Engineer: The target is deoxyuridine 5'-triphosphate nucleotidohydrolase: MTEYTLKIKLLKEDAKLPQYAHDNDAGMDLFSTEDKIINPGKHALILTGISIELPENTEAQIRPRSGLALKNGVTVLNTPGTIDAGYRGEIGIILINHGEKNFQVEKGMKIAQMVIKPIVKVNIEEVKMLSESQRGKGGFGSTGK

The starting minibinder is: SSYEAMQGNKRMVEMTERWLAALRARRASGNVSGEEAAELIADIAEDERILRWLRPKYRMQKASQ

Modelled complex:
Amino acid sequence: MTEYTLKIKLLKEDAKLPQYAHDNDAGMDLFSTEDKIINPGKHALILTGISIELPENTEAQIRPRSGLALKNGVTVLNTPGTIDAGYRGEIGIILINHGEKNFQVEKGMKIAQMVIKPIVKVNIEEVKMLSESQRGKGGFGSTGK
Amino acid sequence: SSYEAMQGNKRMVEMTERWLAALRARRASGNVSGEEAAELIADIAEDERILRWLRPKYRMQKASQ
Repeated sequence: MTEYTLKIKLLKEDAKLPQYAHDNDAGMDLFSTEDKIINPGKHALILTGISIELPENTEAQIRPRSGLALKNGVTVLNTPGTIDAGYRGEIGIILINHGEKNFQVEKGMKIAQMVIKPIVKVNIEEVKMLSESQRGKGGFGSTGK
Repeated sequence: SSYEAMQGNKRMVEMTERWLAALRARRASGNVSGEEAAELIADIAEDERILRWLRPKYRMQKASQ
């Protein structure tokens, strides 16, 4: 289903459209427009060259790439970075290098993921009892406990 | 959500400004090696760049309230 459309503006000639890595992934890859070396213990702003217009009642969340974290000790300093529907500025990623070696960011490199999520708002109601459910009775086994 | 995002951006701006002030004070102390001074210059420039990126985000979100 393609009910939602994410509008994306390329702000730079070498900017790349976000791409889902796999068909069923919740997150799409964001790409660097910069070459930059991030020394151990340092952080740097990496600009993506894009801005977005979110669908109504959605937000975007910036998340680290697990590969960079596991292999290089590099993660997103400003995570979880929530992008509100009204933001039209360039999307930037602040990377931090917790590793022991210099980390080279290259133009076109995947540096973070962006996930689009619906915003769910609820009315809060205090109750004395909750309704019964099949899982509620199961205790162990139904949730693996 | 817009209120919470505005508060988060405000905190990021304030935190960056405080950190930048500390870096500038360290540089101005005159008690740093040439290699440390070069590192401080680079760190200051990066945080100034981050601040320039952050401030329009804060103003833009405030205006959309």

Analyst: All structures and outcomes here are computed predictions, plausible but unverified by measurement.

Engineer: Is binding enhanced by a binder mutant with asparagine in place of Ser1, serine in place of Ala5, isoleucine in place of Glu46 and asparagine in place of Arg49?

Analyst: No, predicted binding is greatly diminished, and no reliable pose emerges. On the binder's second helix, Glu46 and Arg49 normally form salt bridges with target Lys36 and Glu34, respectively, and hydrogen-bond to target Leu45's backbone. Binder Ser1 and Ala5 only graze the target. Losing the bridges plausibly matters, but the substitutions aren't separated. The start remains the running best.

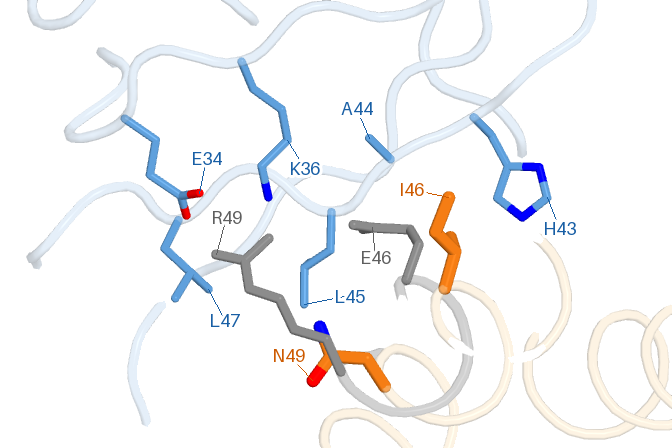
Isoleucine in place of Glu46 and asparagine in place of Arg49, with old side chains gray, new ones orange and target residues, including Glu34, Lys36 and Leu45, blue. The close-ups each come from a single predicted structure, whose polar contacts are dashed; the text goes by what most predictions agree on, which may be fewer bonds.

Engineer: Would aspartate in place of Met60 help or hurt the interaction?

Analyst: Neither, really, in the prediction. Methionine rests against target Tyr87, while aspartate finds no lasting partner, and binder Ala5 settles against target Asp84. The methionine contact seems dispensable. The running best stands.

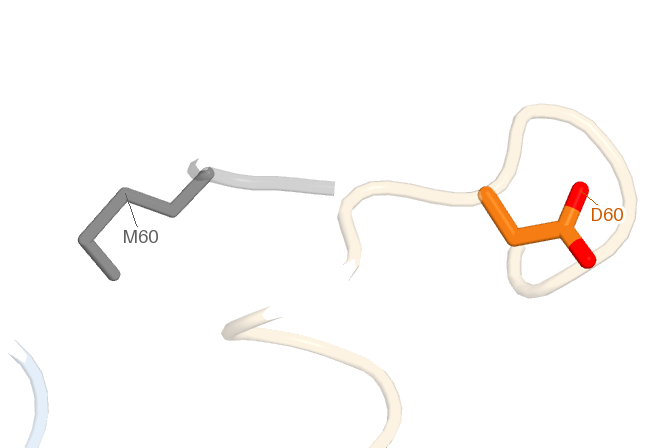
Aspartate in place of Met60, with the old binder overlaid on the new pose and no target residue near enough to draw.

Engineer: Describe the change in predicted affinity from glutamate in place of Arg49.

Analyst: It falls, and the pose becomes uncertain. Arginine pairs with target Glu34, so reversing its charge probably turns attraction into repulsion.

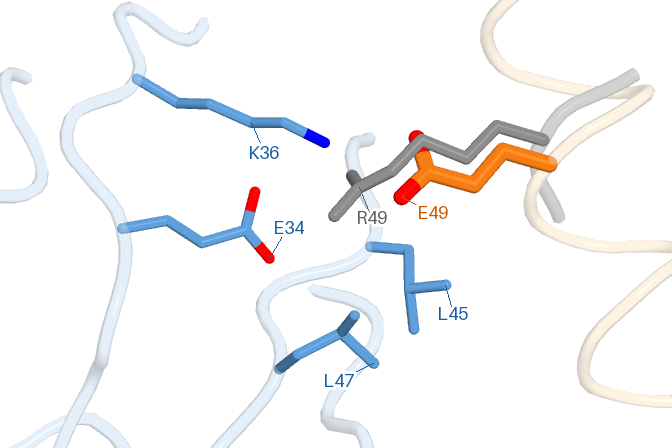
Glutamate in place of Arg49, beside target Glu34, Lys36 and Leu45.

Engineer: Assume glutamate goes in place of Gly8. Is binding predicted to drop?

Analyst: No, it's predicted to rise, making this the running best. Glycine, in the first helix, has no stable contact, whereas glutamate lies against target Thr82 and hydrogen-bonds to its side chain and backbone. That may anchor the helix: binder Ala5 also gains contact with target Thr82 and Asp84, and binder Trp19 with target His43.

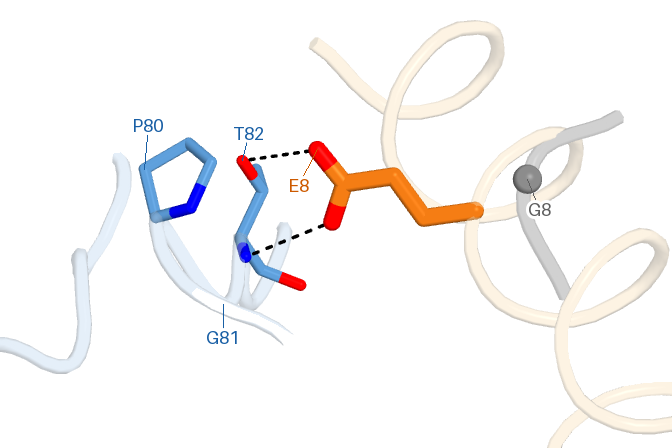
Glutamate in place of Gly8, beside target Pro80, Gly81 and Thr82.

Engineer: Is binding enhanced by serine in place of Glu4, proline in place of Glu39, glutamate in place of Asp43 and glutamate in place of Trp53?

Analyst: No, predicted binding is sharply diminished, with no trustworthy pose. In the running best, Glu4 sits near the like-charged target Glu59, binder Glu39 and Asp43 form salt bridges with target Lys42, and binder Trp53 covers target Leu45, Gly92 and Ile94. A charge on that nonpolar patch could be costly, as could proline in a helix, but neither can be singled out.

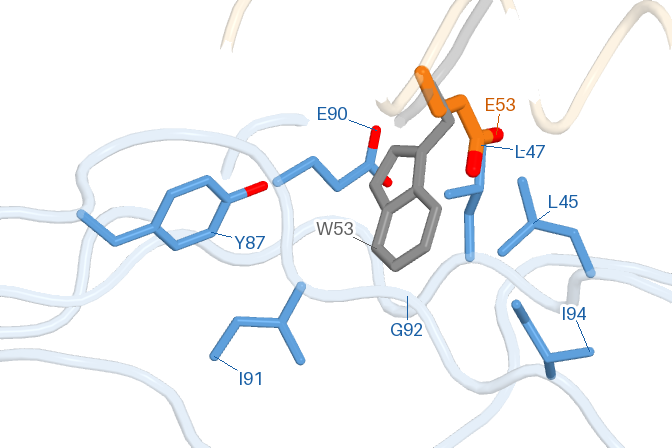
Glutamate in place of Trp53, overlaid on the earlier pose beside target Leu45, Gly92 and Ile94.

Engineer: Would glutamine in place of Arg49 help or hurt?

Analyst: It's predicted to hurt. Glutamine still touches target Leu45 and hydrogen-bonds to target Lys36, but that apparently cannot replace arginine's salt bridge to Glu34 and bond to the Leu45 backbone.

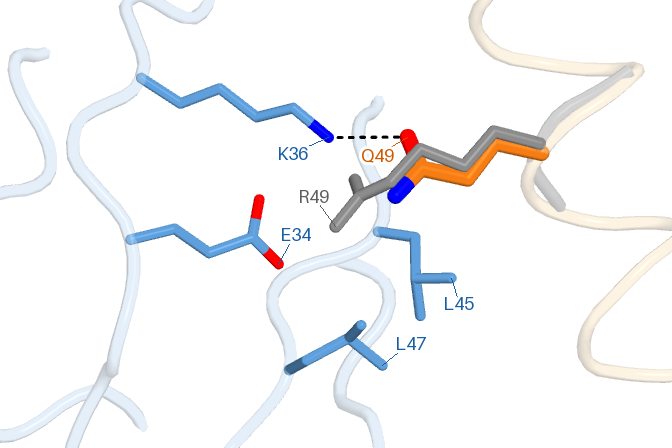
Glutamine in place of Arg49, near target Glu34, Lys36 and Leu45.

Engineer: How does predicted affinity change with phenylalanine in place of Trp19?

Analyst: It falls. Tryptophan reaches from the first helix to target His43 and Leu77. Phenylalanine holds neither contact, probably because its ring is too small.

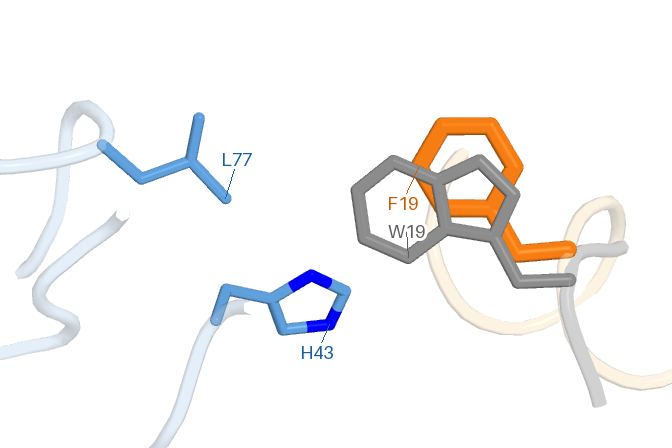
Phenylalanine in place of Trp19, with target His43 and Leu77.

Engineer: Suppose tyrosine goes in place of Trp53. Is binding predicted to drop?

Analyst: No, it's predicted to rise, and tyrosine joins Glu8 in the running best. On the target, it keeps contact with Leu45 and Gly92 and the hydrogen bond to Glu90's backbone, trades Ile94 for Leu47, and adds a bond to Gly92's backbone. A hydroxyl-tipped ring seems to suit this nonpolar patch edged by backbone, even though binder Ser2 loses its hydrogen bond to target Asp84.

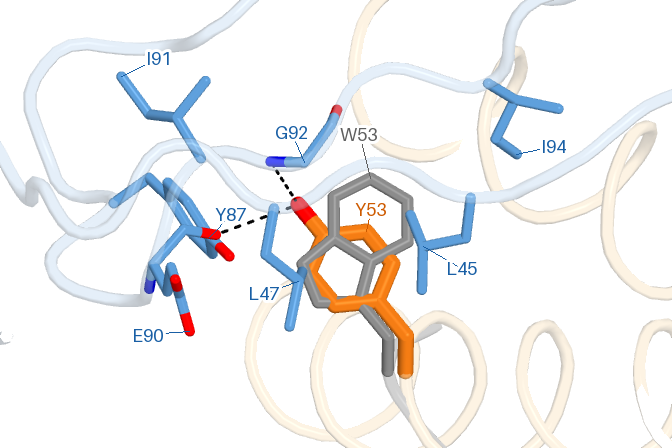
Tyrosine in place of Trp53, among target Leu45, Leu47, Glu90 and Gly92.

Engineer: Is binding enhanced by valine in place of Ala5?

Analyst: No, it's diminished in the prediction. Valine keeps alanine's contact with target Thr82 and adds Asp84, while binder Met60 meets target Tyr87. However, binder Ser1 and Ser2 lose their respective contacts with target Glu59 and Asp84, so the extra bulk may displace the binder's tip.

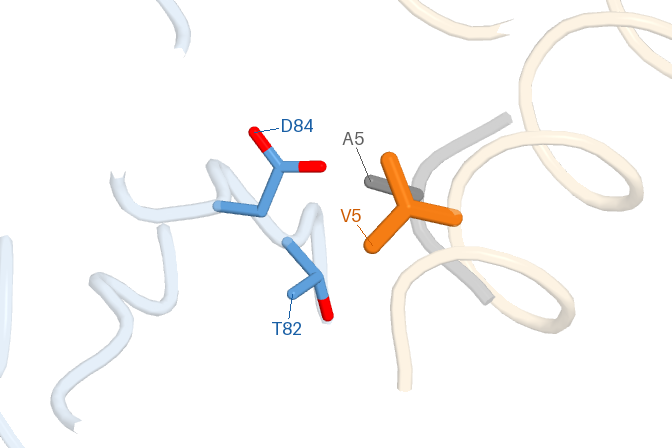
Valine in place of Ala5, beside target Thr82 and Asp84.

Engineer: Would glutamate in place of Ser1 help or hurt?

Analyst: It's expected to hurt. This residue's backbone hydrogen bond moves from target Glu59 to Asp84, and binder Ser2 swaps packing against Asp84 for a backbone bond. Added negative charge may be unwelcome near those acids.

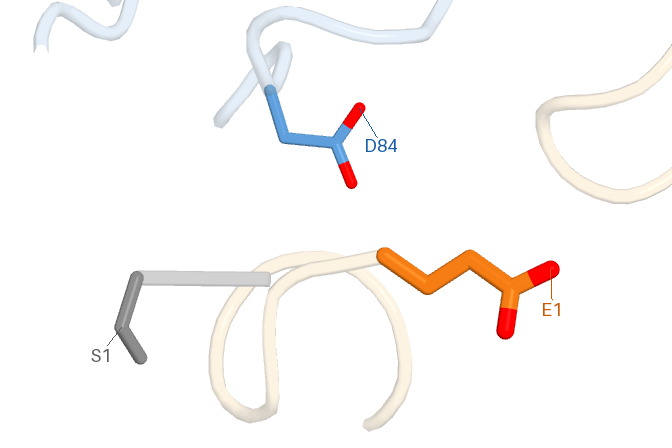
Glutamate in place of Ser1 near target Asp84, with the old binder overlaid on the new pose.

Engineer: Describe the change in predicted affinity from methionine in place of Tyr53.

Analyst: It falls steeply. Of tyrosine's target contacts, methionine retains only Leu45. Binder Ile50 gains contact there too, but binder Glu39 and Lys57 stop packing against target Lys42 and Tyr87. The ring and its hydrogen bonds look central.

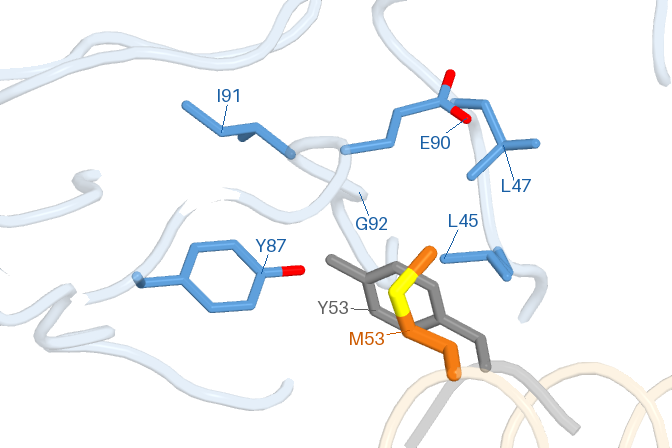
Methionine in place of Tyr53, among target Leu45, Leu47, Glu90 and Gly92.

Engineer: With lysine in place of Glu8, is binding predicted to drop?

Analyst: Yes, it's predicted to drop. The hydrogen bonds to target Thr82 vanish, probably because lysine cannot accept them, and it merely brushes target Asn78. Binder Glu39 also loses its packing against target Lys42.

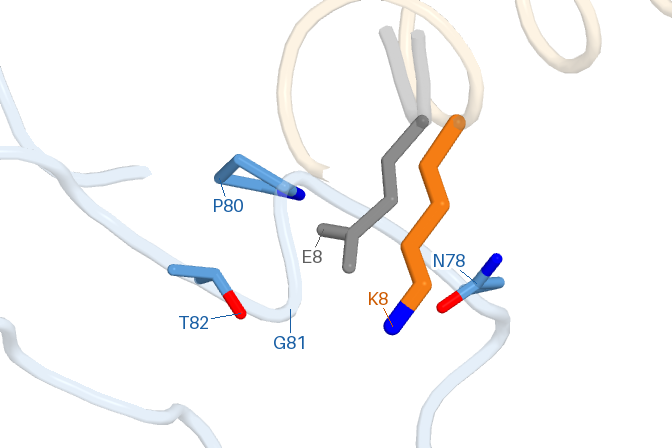
Lysine in place of Glu8, near target Asn78 and Thr82.

Engineer: Is binding enhanced by leucine in place of Met12, isoleucine in place of Thr16, glutamate in place of Met60 and arginine in place of Ser64?

Analyst: Yes, predicted binding is enhanced, and all four enter the running best. Arg64 forms a salt bridge with target Asp84 and lies against Gly86, where serine had no lasting contact. Binder Leu12 keeps target Asn78 but gives up Leu77, which binder Met15 picks up. The binder's Ile16 and Glu60, at previously unengaged positions, just skim target His43 and Tyr87. The new charge pair is a plausible contributor, but no mutant isolates it.

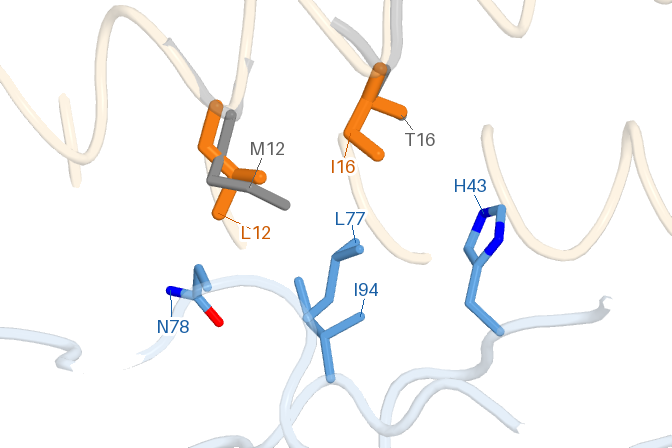
Leucine in place of Met12 and isoleucine in place of Thr16, near target His43, Leu77 and Asn78.

Engineer: Would leucine in place of Arg49 help or hurt?

Analyst: Hurt, by the prediction. Leucine only grazes target Lys36 and Leu45, losing the salt bridge and backbone bond. As with glutamate and glutamine, the result suggests that arginine's reach and charge matter, despite the nearby positive Lys36.

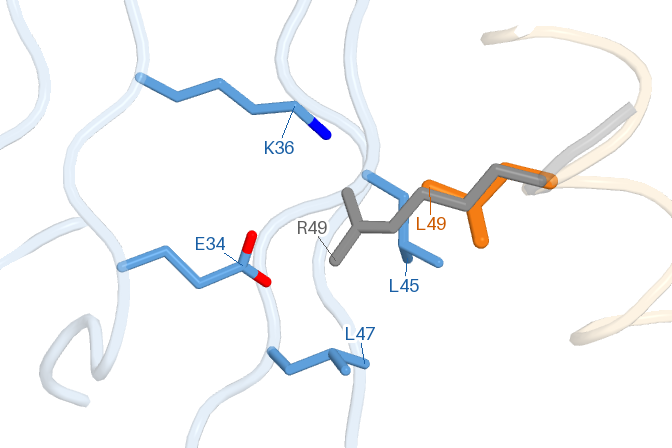
Leucine in place of Arg49, near target Glu34, Lys36 and Leu45.

Engineer: What happens to predicted affinity with leucine in place of Lys10?

Analyst: It holds steady. Neither residue engages the target from this first-helix position, and the running best keeps lysine.

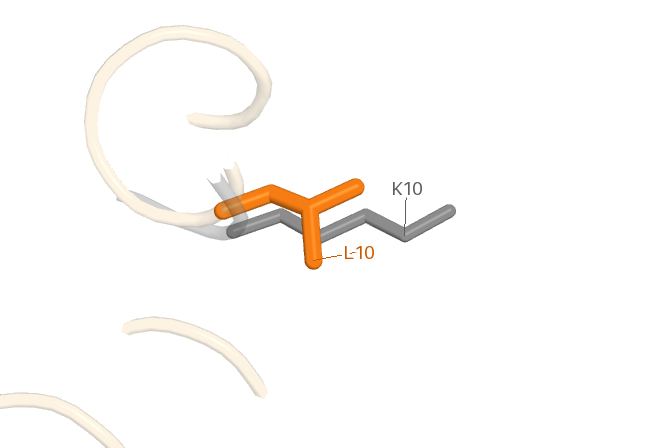
Leucine in place of Lys10, with no target residue near enough to draw.

Engineer: Assume threonine goes in place of Asp47. Is binding predicted to drop?

Analyst: Yes, it's predicted to drop a long way. Aspartate hydrogen-bonds to target His43, while threonine makes no lasting contact. The binder's distant Ser1, Ser2 and Ala5 also lose contacts with target Glu59 or Asp84, suggesting that this bond helps position the whole binder.

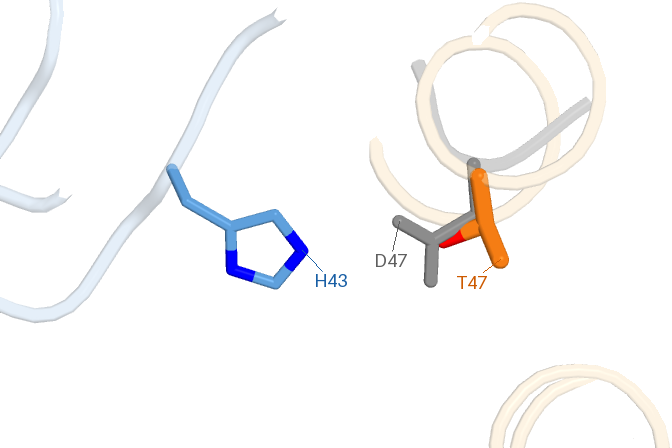
Threonine in place of Asp47, beside target His43.

Engineer: Is binding enhanced by arginine in place of Lys57?

Analyst: No, predicted binding is essentially unaltered, so lysine stays. Both lean on target Tyr87, and arginine adds a hydrogen bond to target Thr82's backbone. The contacts don't explain why that brings no gain.

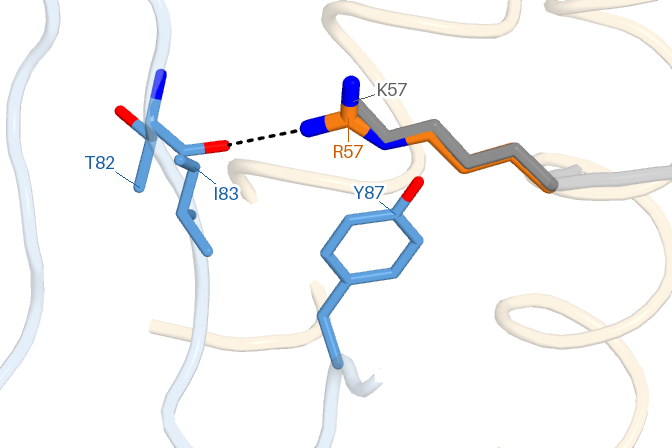
Arginine in place of Lys57, near target Thr82, Ile83 and Tyr87.

Engineer: Would serine in place of Glu60 help or hurt?

Analyst: It's predicted to hurt. Glutamate only skims target Tyr87 and serine has no stable partner, so contacts explain little. Serine's weaker tendency to form helices may contribute.

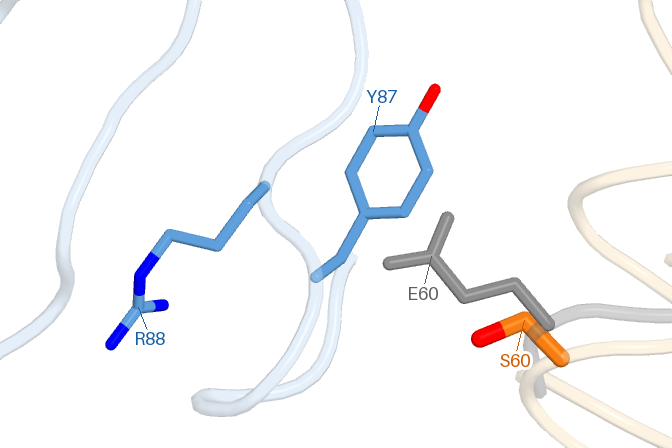
Serine in place of Glu60, near target Tyr87 and Arg88.

Engineer: Which design is best overall?

Analyst: The one carrying Glu8, Leu12, Ile16, Tyr53, Glu60 and Arg64. It is predicted to bind far better than the start, with a confidently modelled interface: SSYEAMQENKRLVEMIERWLAALRARRASGNVSGEEAAELIADIAEDERILRYLRPKYREQKARQ

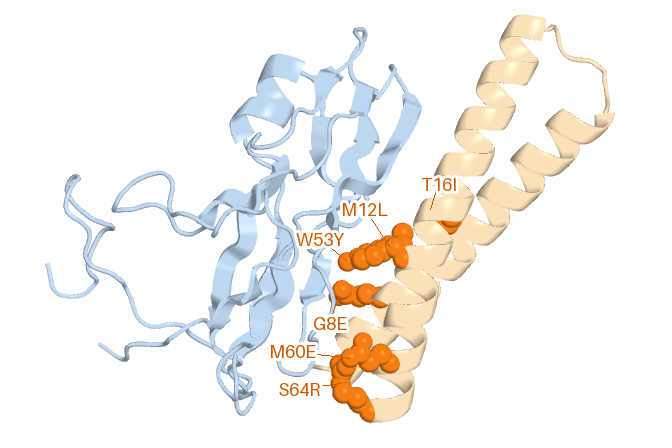
The final complex, with the target pale blue, the binder pale orange and side chains that differ from the start as orange spheres.

Engineer: What does this target want from a binder?

Analyst: On the binder's second helix, the predictions favor tyrosine at 53, covering target Leu45 and Leu47 while bonding to nearby backbone, aspartate at 47 for target His43, and arginine at 49 for target Glu34. Acids at 39, 43 and 46 pair with target Lys42 and Lys36, and arginine at 64 with target Asp84, though none is tested alone. Position 57 accepts lysine or arginine against target Tyr87.

On the first helix, they favor a hydrogen-bond acceptor, glutamate, at 8 for target Thr82, a large ring at 19 for target His43 and Leu77, and a small residue at 5.

They disfavor glutamate at binder position 1, lysine at 8, a smaller ring at 19, acidic or neutral replacements at 49 and serine at 60. Among single substitutions, the largest predicted losses come from threonine at 47 and methionine at 53.